The target is a FeoA family protein from Methanoculleus.

Target sequence: MQLTDLFPNERARVVAIEGGQCLCQHLALRGLAGGCTLTALSGRFGPVVVRISDETLVLGRGMARKIQVRKV

Starting antibody Fv, with each chain numbered sequentially: VH: QVQLVQSGAEVKKPGASVKVSCKASGYTDTNVIMHWVRQAPGQGLEWMGWISAKYGLINYAQKVQGRVTMTADTSTSTAYMDLRSLRSDDTAVYYCARSNYYSPSAVWGQGTTVTVSS VL: DIVMTQTPLSLSVTPGQPASISCKSSQSLTDSNGNAEVYWYLQKPGQPPQLLIYELSNRASGVPDRFSGSGSGTDFTLKISRVEAEDVGIYYCMQFHDASITFGQGTKVEIK

Backbone model:
């Protein structure tokens, strides 16, 4: 499922990031990489807000659609 | 039903500041993103930024970065956009627009005309 | 920022005829499922903008089915199958791919 499919307070693990090496490296510098666990904070519409560890990360929705996750 | 009511028209001189308010009425969700969008006379829409009061998150458009401050007062359901160091090309109608978790449709304020002239 | 370029900038249409508005992005916006954070707005004279299409192809509530959105990669299209007098106004595409939103320049639609 895409990161944009999560409801608020759902936890998920990143399975894959669909994009070039630049996108993967950019997200990894912000703590978002394959295998990491995140909590969705945002709703179905608007920017995607997630918590990874103790940090909050904001993504545009189009970028978030490229991030595949599995609920945990 | 949510409605957004904005503050009245403003006439300013170059170098001044303007603060536009946007008050939400009716049922309001706390997980809300407030956008600010402006439109110069005869021109297209220009996004200025958004604020999430719930998460304390803000994103400004690059063109206005450093001159704009967006705030929100959740106790009065009011958002504010403060634009400083005004120039004549800041003359525009300023809109607030709100989106929520359950609907893709934004609710738009009526617009606030800001005129910057010598 | 992602640039959204609309064509044409002005369109004069005989009532009842189709219309098509193109929006081109400076980078690919579609995901592997063929979806994108591309939105279409109509601003009627003297009004704030109103949402027509969200997330590439979904009509907003109350929007007639004569409006449709489509596209992939960098190329996106709003189609009006049969233009009516109430469709007059300026149409904008918008992207929410990045956290920073951008609009196209607008397409003014008029009735001949």

None of these binders has been made or tested, so every structure and every effect on binding is a computed prediction.

## Trial 1: light Asp31

Problem: What does light Asp31Arg do to the starting design?

Solution: The variant is predicted to bind far worse. In CDR-L1, Asp31 forms a hydrogen bond with target Gln2 and a salt bridge with target Arg65. With arginine there, the binder cannot be placed reliably on the target, probably because an attraction to Arg65 has become a repulsion. Aspartate stays.

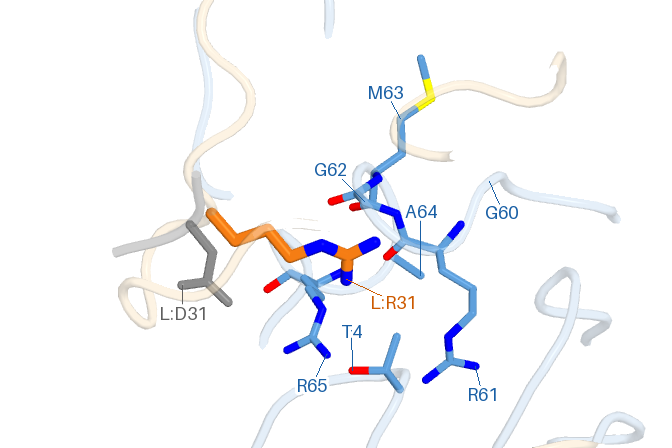
Light Asp31Arg is overlaid on the earlier pose near target Arg61 and Arg65, with the old side chain gray, the new one orange and the target blue. These views use one predicted model apiece and draw its polar contacts as dashes; the description keeps to bonds found in a majority of the models.

## Trial 2: heavy Leu57

Problem: How does heavy Leu57Ile compare with the starting design?

Solution: It is predicted to bind about as well. Leucine at this CDR-H2 position rests against target Val49, Thr56 and Val58, all in strands, and isoleucine reaches the same residues. This largely hydrophobic surface seems to accept either branching pattern. The change is not kept.

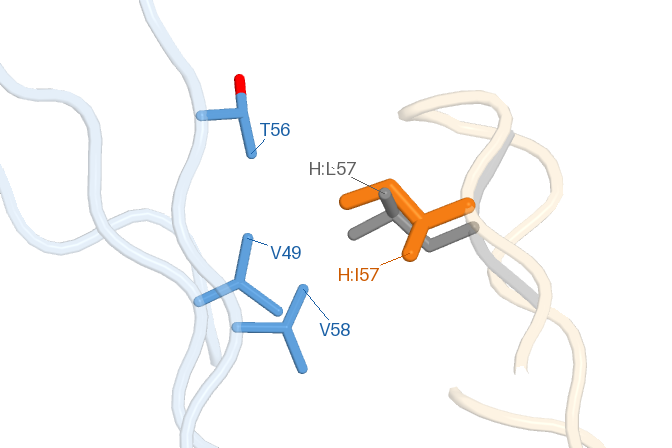
Heavy Leu57Ile is shown with target Val49, Thr56 and Val58.

## Trial 3: light Glu37

Problem: What follows from light Glu37Arg in CDR-L1?

Solution: This design is predicted to bind far worse than the start. Light Glu37 lies against target Arg61, Gly62 and Arg65, forming salt bridges with both arginines. The variant has no dependable pose, plausibly because it brings a positive charge to a helix that is already positive. Glutamate is retained.

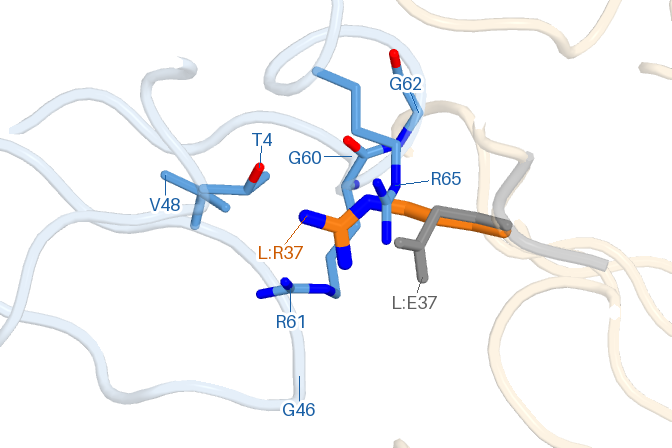
Light Glu37Arg is overlaid on the earlier pose beside target Arg61, Gly62 and Arg65.

## Trial 4: heavy Pro104

Problem: How does the design respond to heavy Pro104Phe?

Solution: It is predicted to bind far worse. Pro104 in CDR-H3 sits against target Phe45, whereas the variant yields no trustworthy arrangement of the complex. Proline is compact and restricts the backbone, so phenylalanine may crowd the site or alter the shape of the loop. The start remains the best design so far.

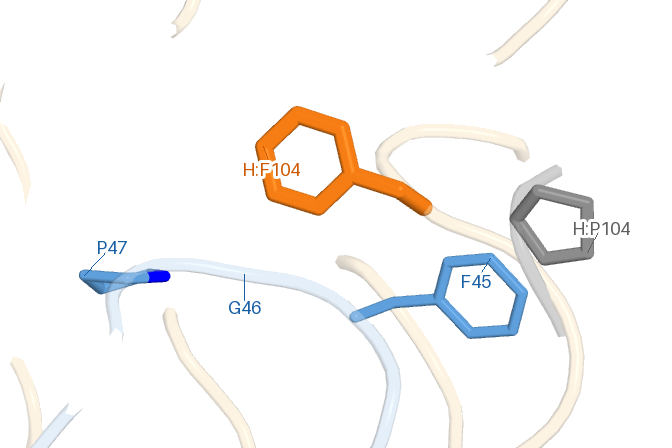
Heavy Pro104Phe is overlaid on the earlier pose near target Phe45, Gly46 and Pro47.

## Trial 5: heavy Tyr101

Problem: What is the effect of heavy Tyr101Leu, also in CDR-H3?

Solution: Predicted binding is essentially unchanged. Tyrosine contacts target Pro8 and Gly43, while leucine reaches only Gly43. This suggests that the aromatic ring and its contact with Pro8 bring little net benefit. Leucine is not adopted.

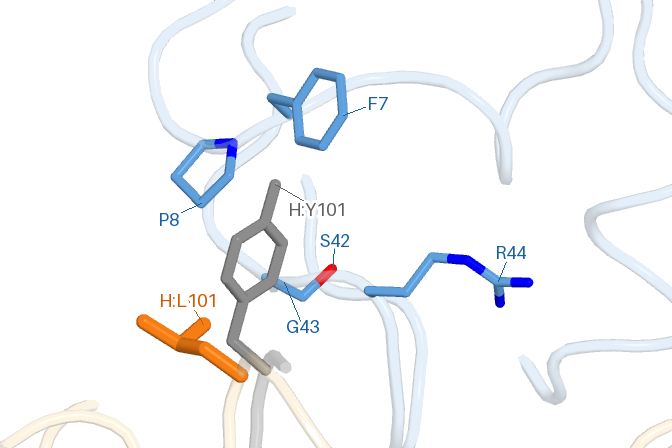
Heavy Tyr101Leu is shown with target Phe7, Pro8 and Ser42 through Arg44.

## Trial 6: heavy Tyr101 again

Problem: What does heavy Tyr101Asn do at the same position?

Solution: The variant is predicted to bind better. Like leucine, asparagine keeps the contact with target Gly43 and gives up target Pro8, so the contacts alone do not explain the gain. A small polar amide may suit the exposed backbone of this target loop better than a ring or a hydrocarbon does. With heavy Asn101, this becomes the best design so far.

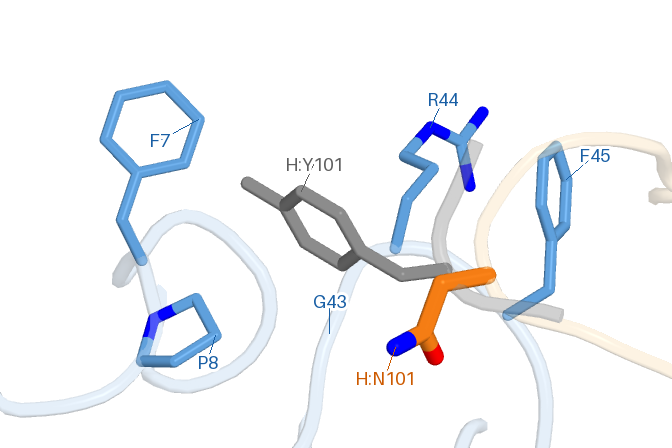
Heavy Tyr101Asn appears beside target Phe7, Pro8 and Gly43 through Phe45.

## Trial 7: light Glu55

Problem: How does light Glu55Asp affect the design carrying heavy Asn101?

Solution: The result is predicted to bind far worse. Glu55 in CDR-L2 forms salt bridges with target Arg44 and Arg65, and with aspartate the binder's placement becomes uncertain. The charge is the same but the side chain is one methylene shorter, so reach probably matters here. Glutamate stays.

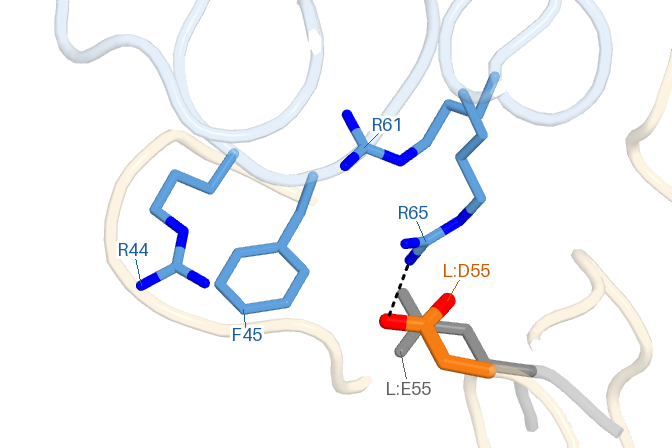
Light Glu55Asp is shown with target Arg44, Phe45, Arg61 and Arg65.

## Trial 8: heavy Ala106, light Asn33 and Ala99

Problem: What happens when heavy Ala106Met is combined with light Asn33Thr/Ala99Val?

Solution: The combination is predicted to bind far better. Heavy position 106 has no consistent target contact before or after, and light position 33 only grazes target Gln2 in either form. Light Ala99 brushes target Leu59 and Gly60, and valine extends that faint contact to Val58.

Elsewhere, heavy Asn31 gains a hydrogen bond to the backbone of target Leu41 as heavy Tyr55 loses its own. Heavy Asn101 now meets target Pro8, and heavy Tyr102 meets target Phe7. Light Glu37 loses contact with target Gly62, and light Phe96 loses a backbone hydrogen bond with target Arg61. The loops may be settling into a better overall fit, but no single change can be credited. All three are carried forward.

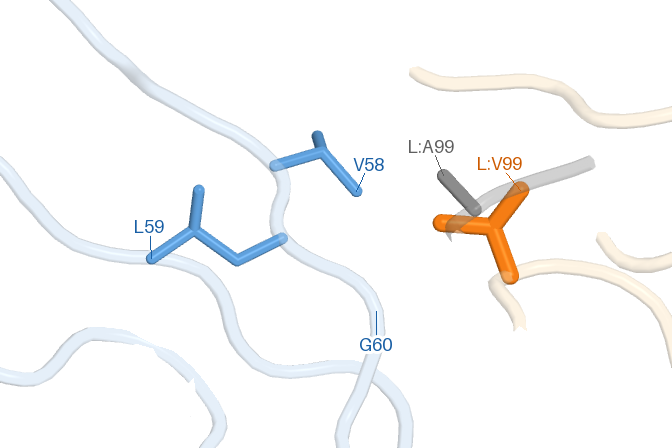
Light Ala99Val is shown beside target Val58, Leu59 and Gly60.

## Trial 9: heavy Lys54 and Ser103, light Asn35

Problem: How does heavy Lys54Thr/Ser103Thr with light Asn35Lys fare?

Solution: It is predicted to bind worse than the best design so far. Neither residue at heavy position 54 engages the target steadily, and both at heavy position 103 merely skim target Phe45. Light Lys35 rests on target Arg65 as asparagine does, but puts like charges close together.

Heavy Tyr55 regains its hydrogen bond to target Leu41, and light Val99 settles against target Leu59. However, heavy Asn101 and Tyr102 lose target Pro8, and Tyr102 also loses target Phe7. Repulsion from the lysine is a plausible cause, though this trial does not isolate it. The set is dropped.

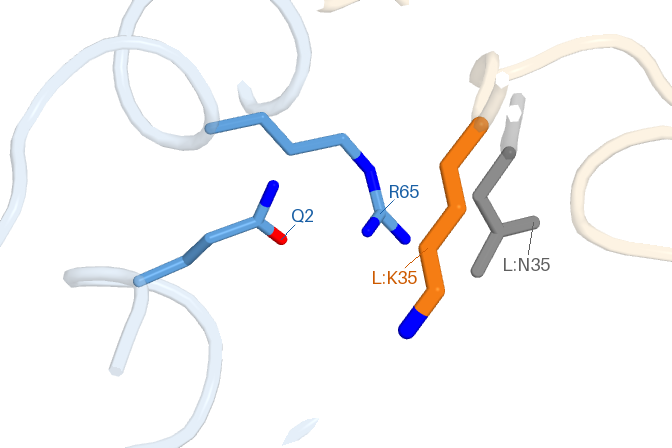
Light Asn35Lys appears with target Gln2 and Arg65.

## Trial 10: heavy Ser52

Problem: What comes of heavy Ser52Phe in CDR-H2?

Solution: With phenylalanine, the design is predicted to bind better. Serine makes no lasting contact, whereas the ring reaches target Leu41, Ser42 and Val49. It probably covers hydrophobic strand surface that serine leaves open, adding to the patch held by heavy Tyr55 and Leu57. Heavy Phe52 joins the best design so far.

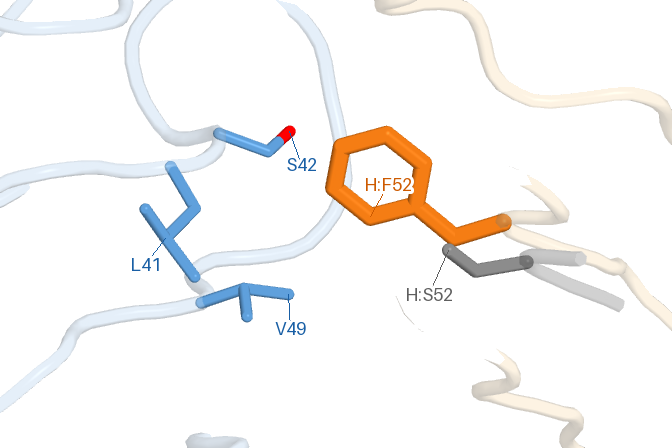
Heavy Ser52Phe is shown with target Leu41, Ser42 and Val49.

## Trial 11: heavy Pro104 again

Problem: What does heavy Pro104Leu do in this design?

Solution: The leucine variant is predicted to bind far worse. It still contacts target Phe45, which heavy Met106 now reaches too, and heavy Asn101 adds contacts with target Gly43 and Arg44. But light Glu55 loses its salt bridge to target Arg44, and light Phe96 loses target Arg61. Since phenylalanine also does poorly here, proline may hold a loop shape on which neighboring contacts depend. It stays.

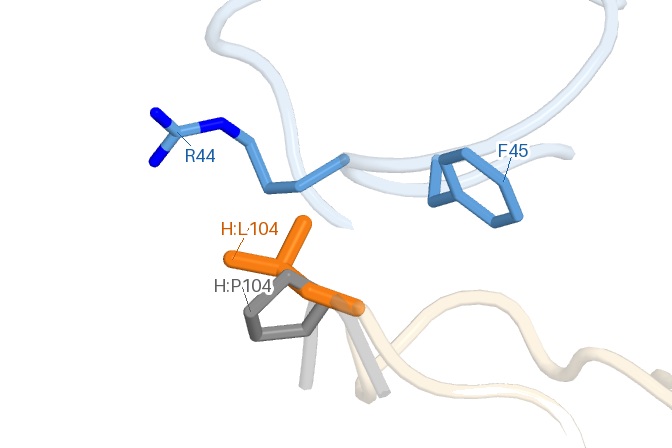
Heavy Pro104Leu appears beside target Arg44 and Phe45.

## Trial 12: heavy Asn101

Problem: How does heavy Asn101Glu compare with the best design so far?

Solution: The two are predicted to bind about equally well. By now, heavy Asn101 touches target Pro8 and Ser42 and forms hydrogen bonds with Ser42 and the backbone of Gly43 and Arg44. Glutamate keeps these and adds bonds to the backbone of target Phe45 and Gly46. The cost of taking a charge out of water may offset the added bonds. Asparagine is retained.

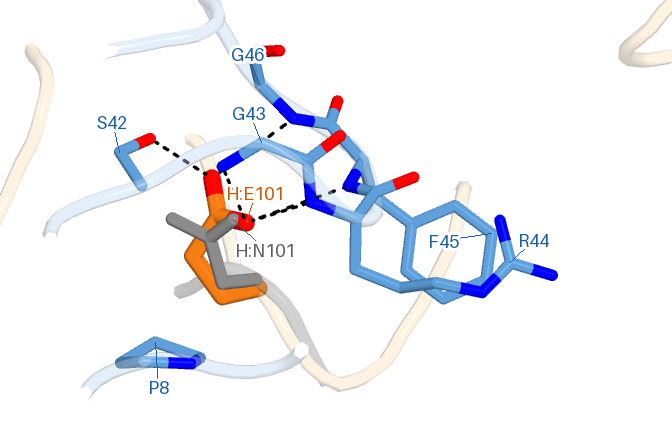
Heavy Asn101Glu is shown with target Pro8 and Ser42 through Gly46.

## Trial 13: light Phe96

Problem: What is the effect of light Phe96Ala in CDR-L3?

Solution: Predicted binding hardly moves. Phenylalanine lies against target Gly46, Pro47 and Arg61, while alanine touches target Phe45 instead. Heavy Pro104 shifts from target Phe45 to Arg44, heavy Met106 picks up Phe45, and heavy Asn101 gains a backbone-to-backbone hydrogen bond with Arg44. Light Glu55 loses its salt bridge to target Arg61. The rearrangement appears to make up for the missing ring, but the change is not kept.

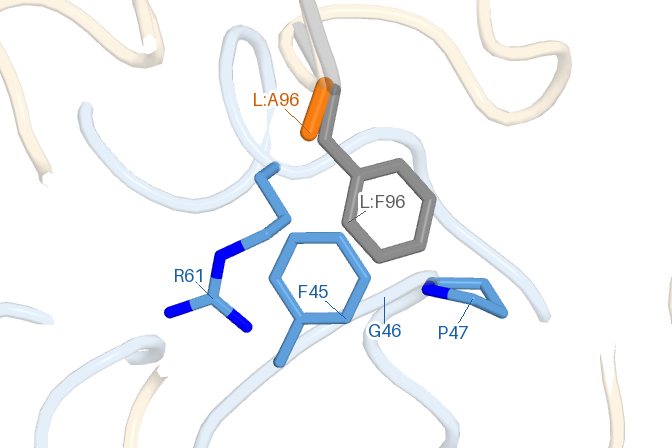
Light Phe96Ala appears with target Phe45, Gly46, Pro47 and Arg61.

## Trial 14: heavy Leu57 and Ser99, light Phe96

Problem: What happens when heavy Leu57Ile/Ser99Glu accompanies light Phe96Ala?

Solution: This variant is predicted to bind about as well as the best design so far. Heavy Ile57 keeps target Val58 but here loses Val49 and Thr56. Heavy Glu99 reaches target Phe45, where serine has no regular contact, and light Ala96 again trades the ring's contacts for Phe45.

Heavy Asn101 gains contacts with target Gly43 and Arg44, heavy Met106 replaces heavy Pro104 against target Phe45, and light Glu55 loses its bridge to target Arg61. Gains and losses seem to balance, and none of the changes is carried forward.

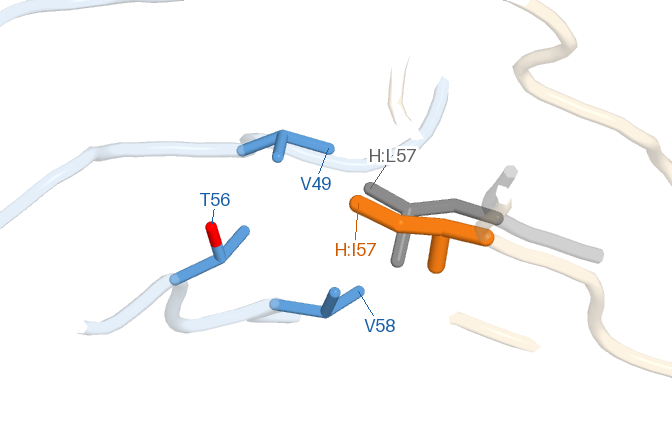
Heavy Leu57Ile is shown beside target Val49, Thr56 and Val58.

## Trial 15: light Glu37 again

Problem: How does light Glu37Arg fare in the best design so far?

Solution: Once more, it is predicted to bind far worse. Glutamate forms salt bridges with target Arg61 and Arg65, and arginine leaves the complex without a reliable pose. The gains made elsewhere apparently cannot absorb a charge reversal facing this helix. Glutamate stays.

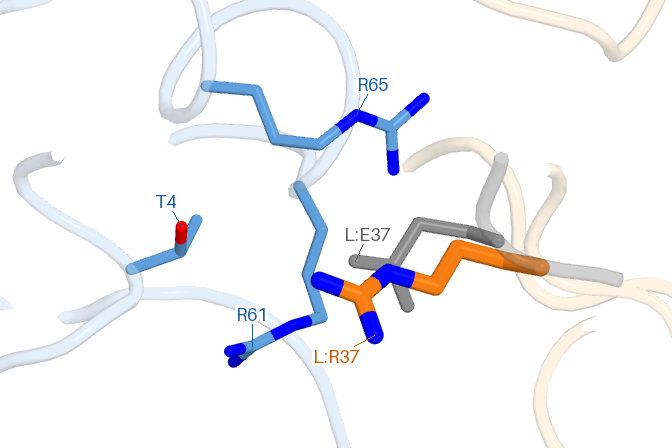
Light Glu37Arg appears near target Thr4, Arg61 and Arg65.

## Trial 16: heavy Asn101, light Glu37 and Glu55

Problem: What results from heavy Asn101Ile together with light Glu37Asn/Glu55Leu?

Solution: The combination is predicted to bind far worse. Heavy Ile101 still touches target Pro8 and Ser42 and bonds to target Arg44 through its backbone, but the hydrogen bonds to Ser42 and Gly43 are gone. Light Asn37 touches only target Arg61, light Leu55 lies against target Phe45, and the salt bridges of both glutamates disappear. Heavy Phe52 also loses target Leu41 and Ser42, and heavy Tyr102 loses target Phe7.

Removing the acids is a likely contributor, given the earlier trials at those positions, but the effects cannot be separated. All three changes are discarded.

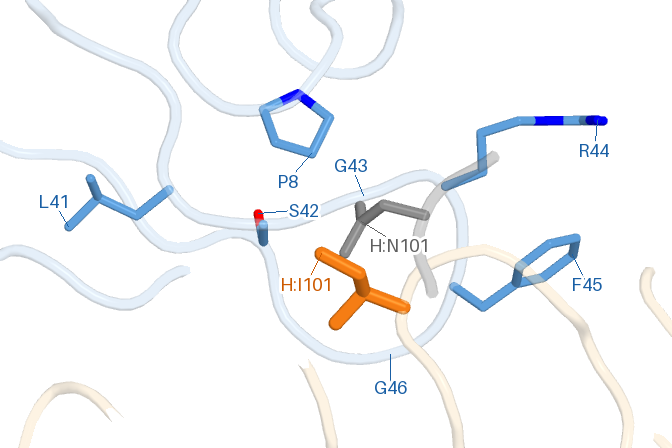
Heavy Asn101Ile is shown with target Pro8 and Leu41 through Gly46.

## Trial 17: heavy Tyr102

Problem: What does heavy Tyr102His do in CDR-H3?

Solution: It leaves predicted binding about the same. Tyrosine rests against target Phe7 and Pro8, and the smaller histidine ring keeps only Phe7. The contact with Pro8 therefore seems dispensable from this position. Tyrosine is retained.

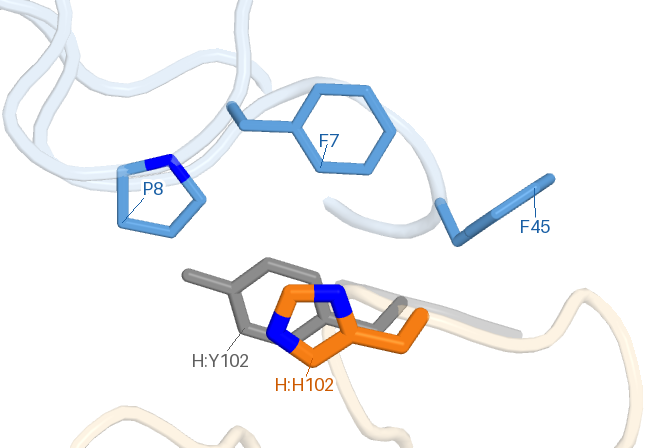
Heavy Tyr102His appears with target Phe7, Pro8 and Phe45.

## What the predictions favor

The best design overall is that of trial 10, which is predicted to bind far better than the start and has a confidently modelled interface. It carries heavy Ser52Phe/Tyr101Asn/Ala106Met and light Asn33Thr/Ala99Val.

Final design: VH: QVQLVQSGAEVKKPGASVKVSCKASGYTDTNVIMHWVRQAPGQGLEWMGWIFAKYGLINYAQKVQGRVTMTADTSTSTAYMDLRSLRSDDTAVYYCARSNNYSPSMVWGQGTTVTVSS VL: DIVMTQTPLSLSVTPGQPASISCKSSQSLTDSTGNAEVYWYLQKPGQPPQLLIYELSNRASGVPDRFSGSGSGTDFTLKISRVEAEDVGIYYCMQFHDVSITFGQGTKVEIK

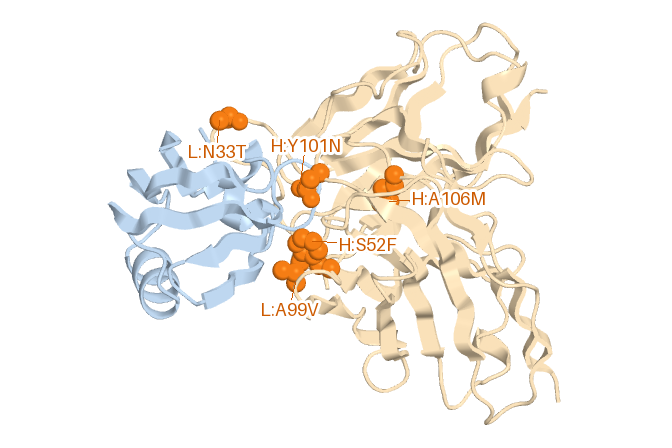
The final complex shows the target in pale blue and the binder in pale orange, with side chains that differ from the start as orange spheres.

The predictions favor acidic light-chain residues facing target Arg44, Arg61 and Arg65: aspartate at 31, glutamate at 37 and the full length of glutamate at 55. On the target strands around Leu41, Val49 and Val58, they favor hydrophobic cover, with phenylalanine at heavy 52 and leucine or isoleucine at heavy 57, alongside heavy Trp50 and Tyr55.

Along target Ser42 to Gly46, they favor asparagine or glutamate at heavy 101, able to bond to the target backbone, and proline at heavy 104. Heavy Met106 with light Thr33 and Val99 is supported only as a group. There is more freedom at light 96, which accepts alanine, and heavy 102, which accepts histidine.

The changes to avoid are those that put positive charge near the target's arginines, remove or shorten the acids that pair with them, or replace heavy Pro104 with a larger hydrophobic residue.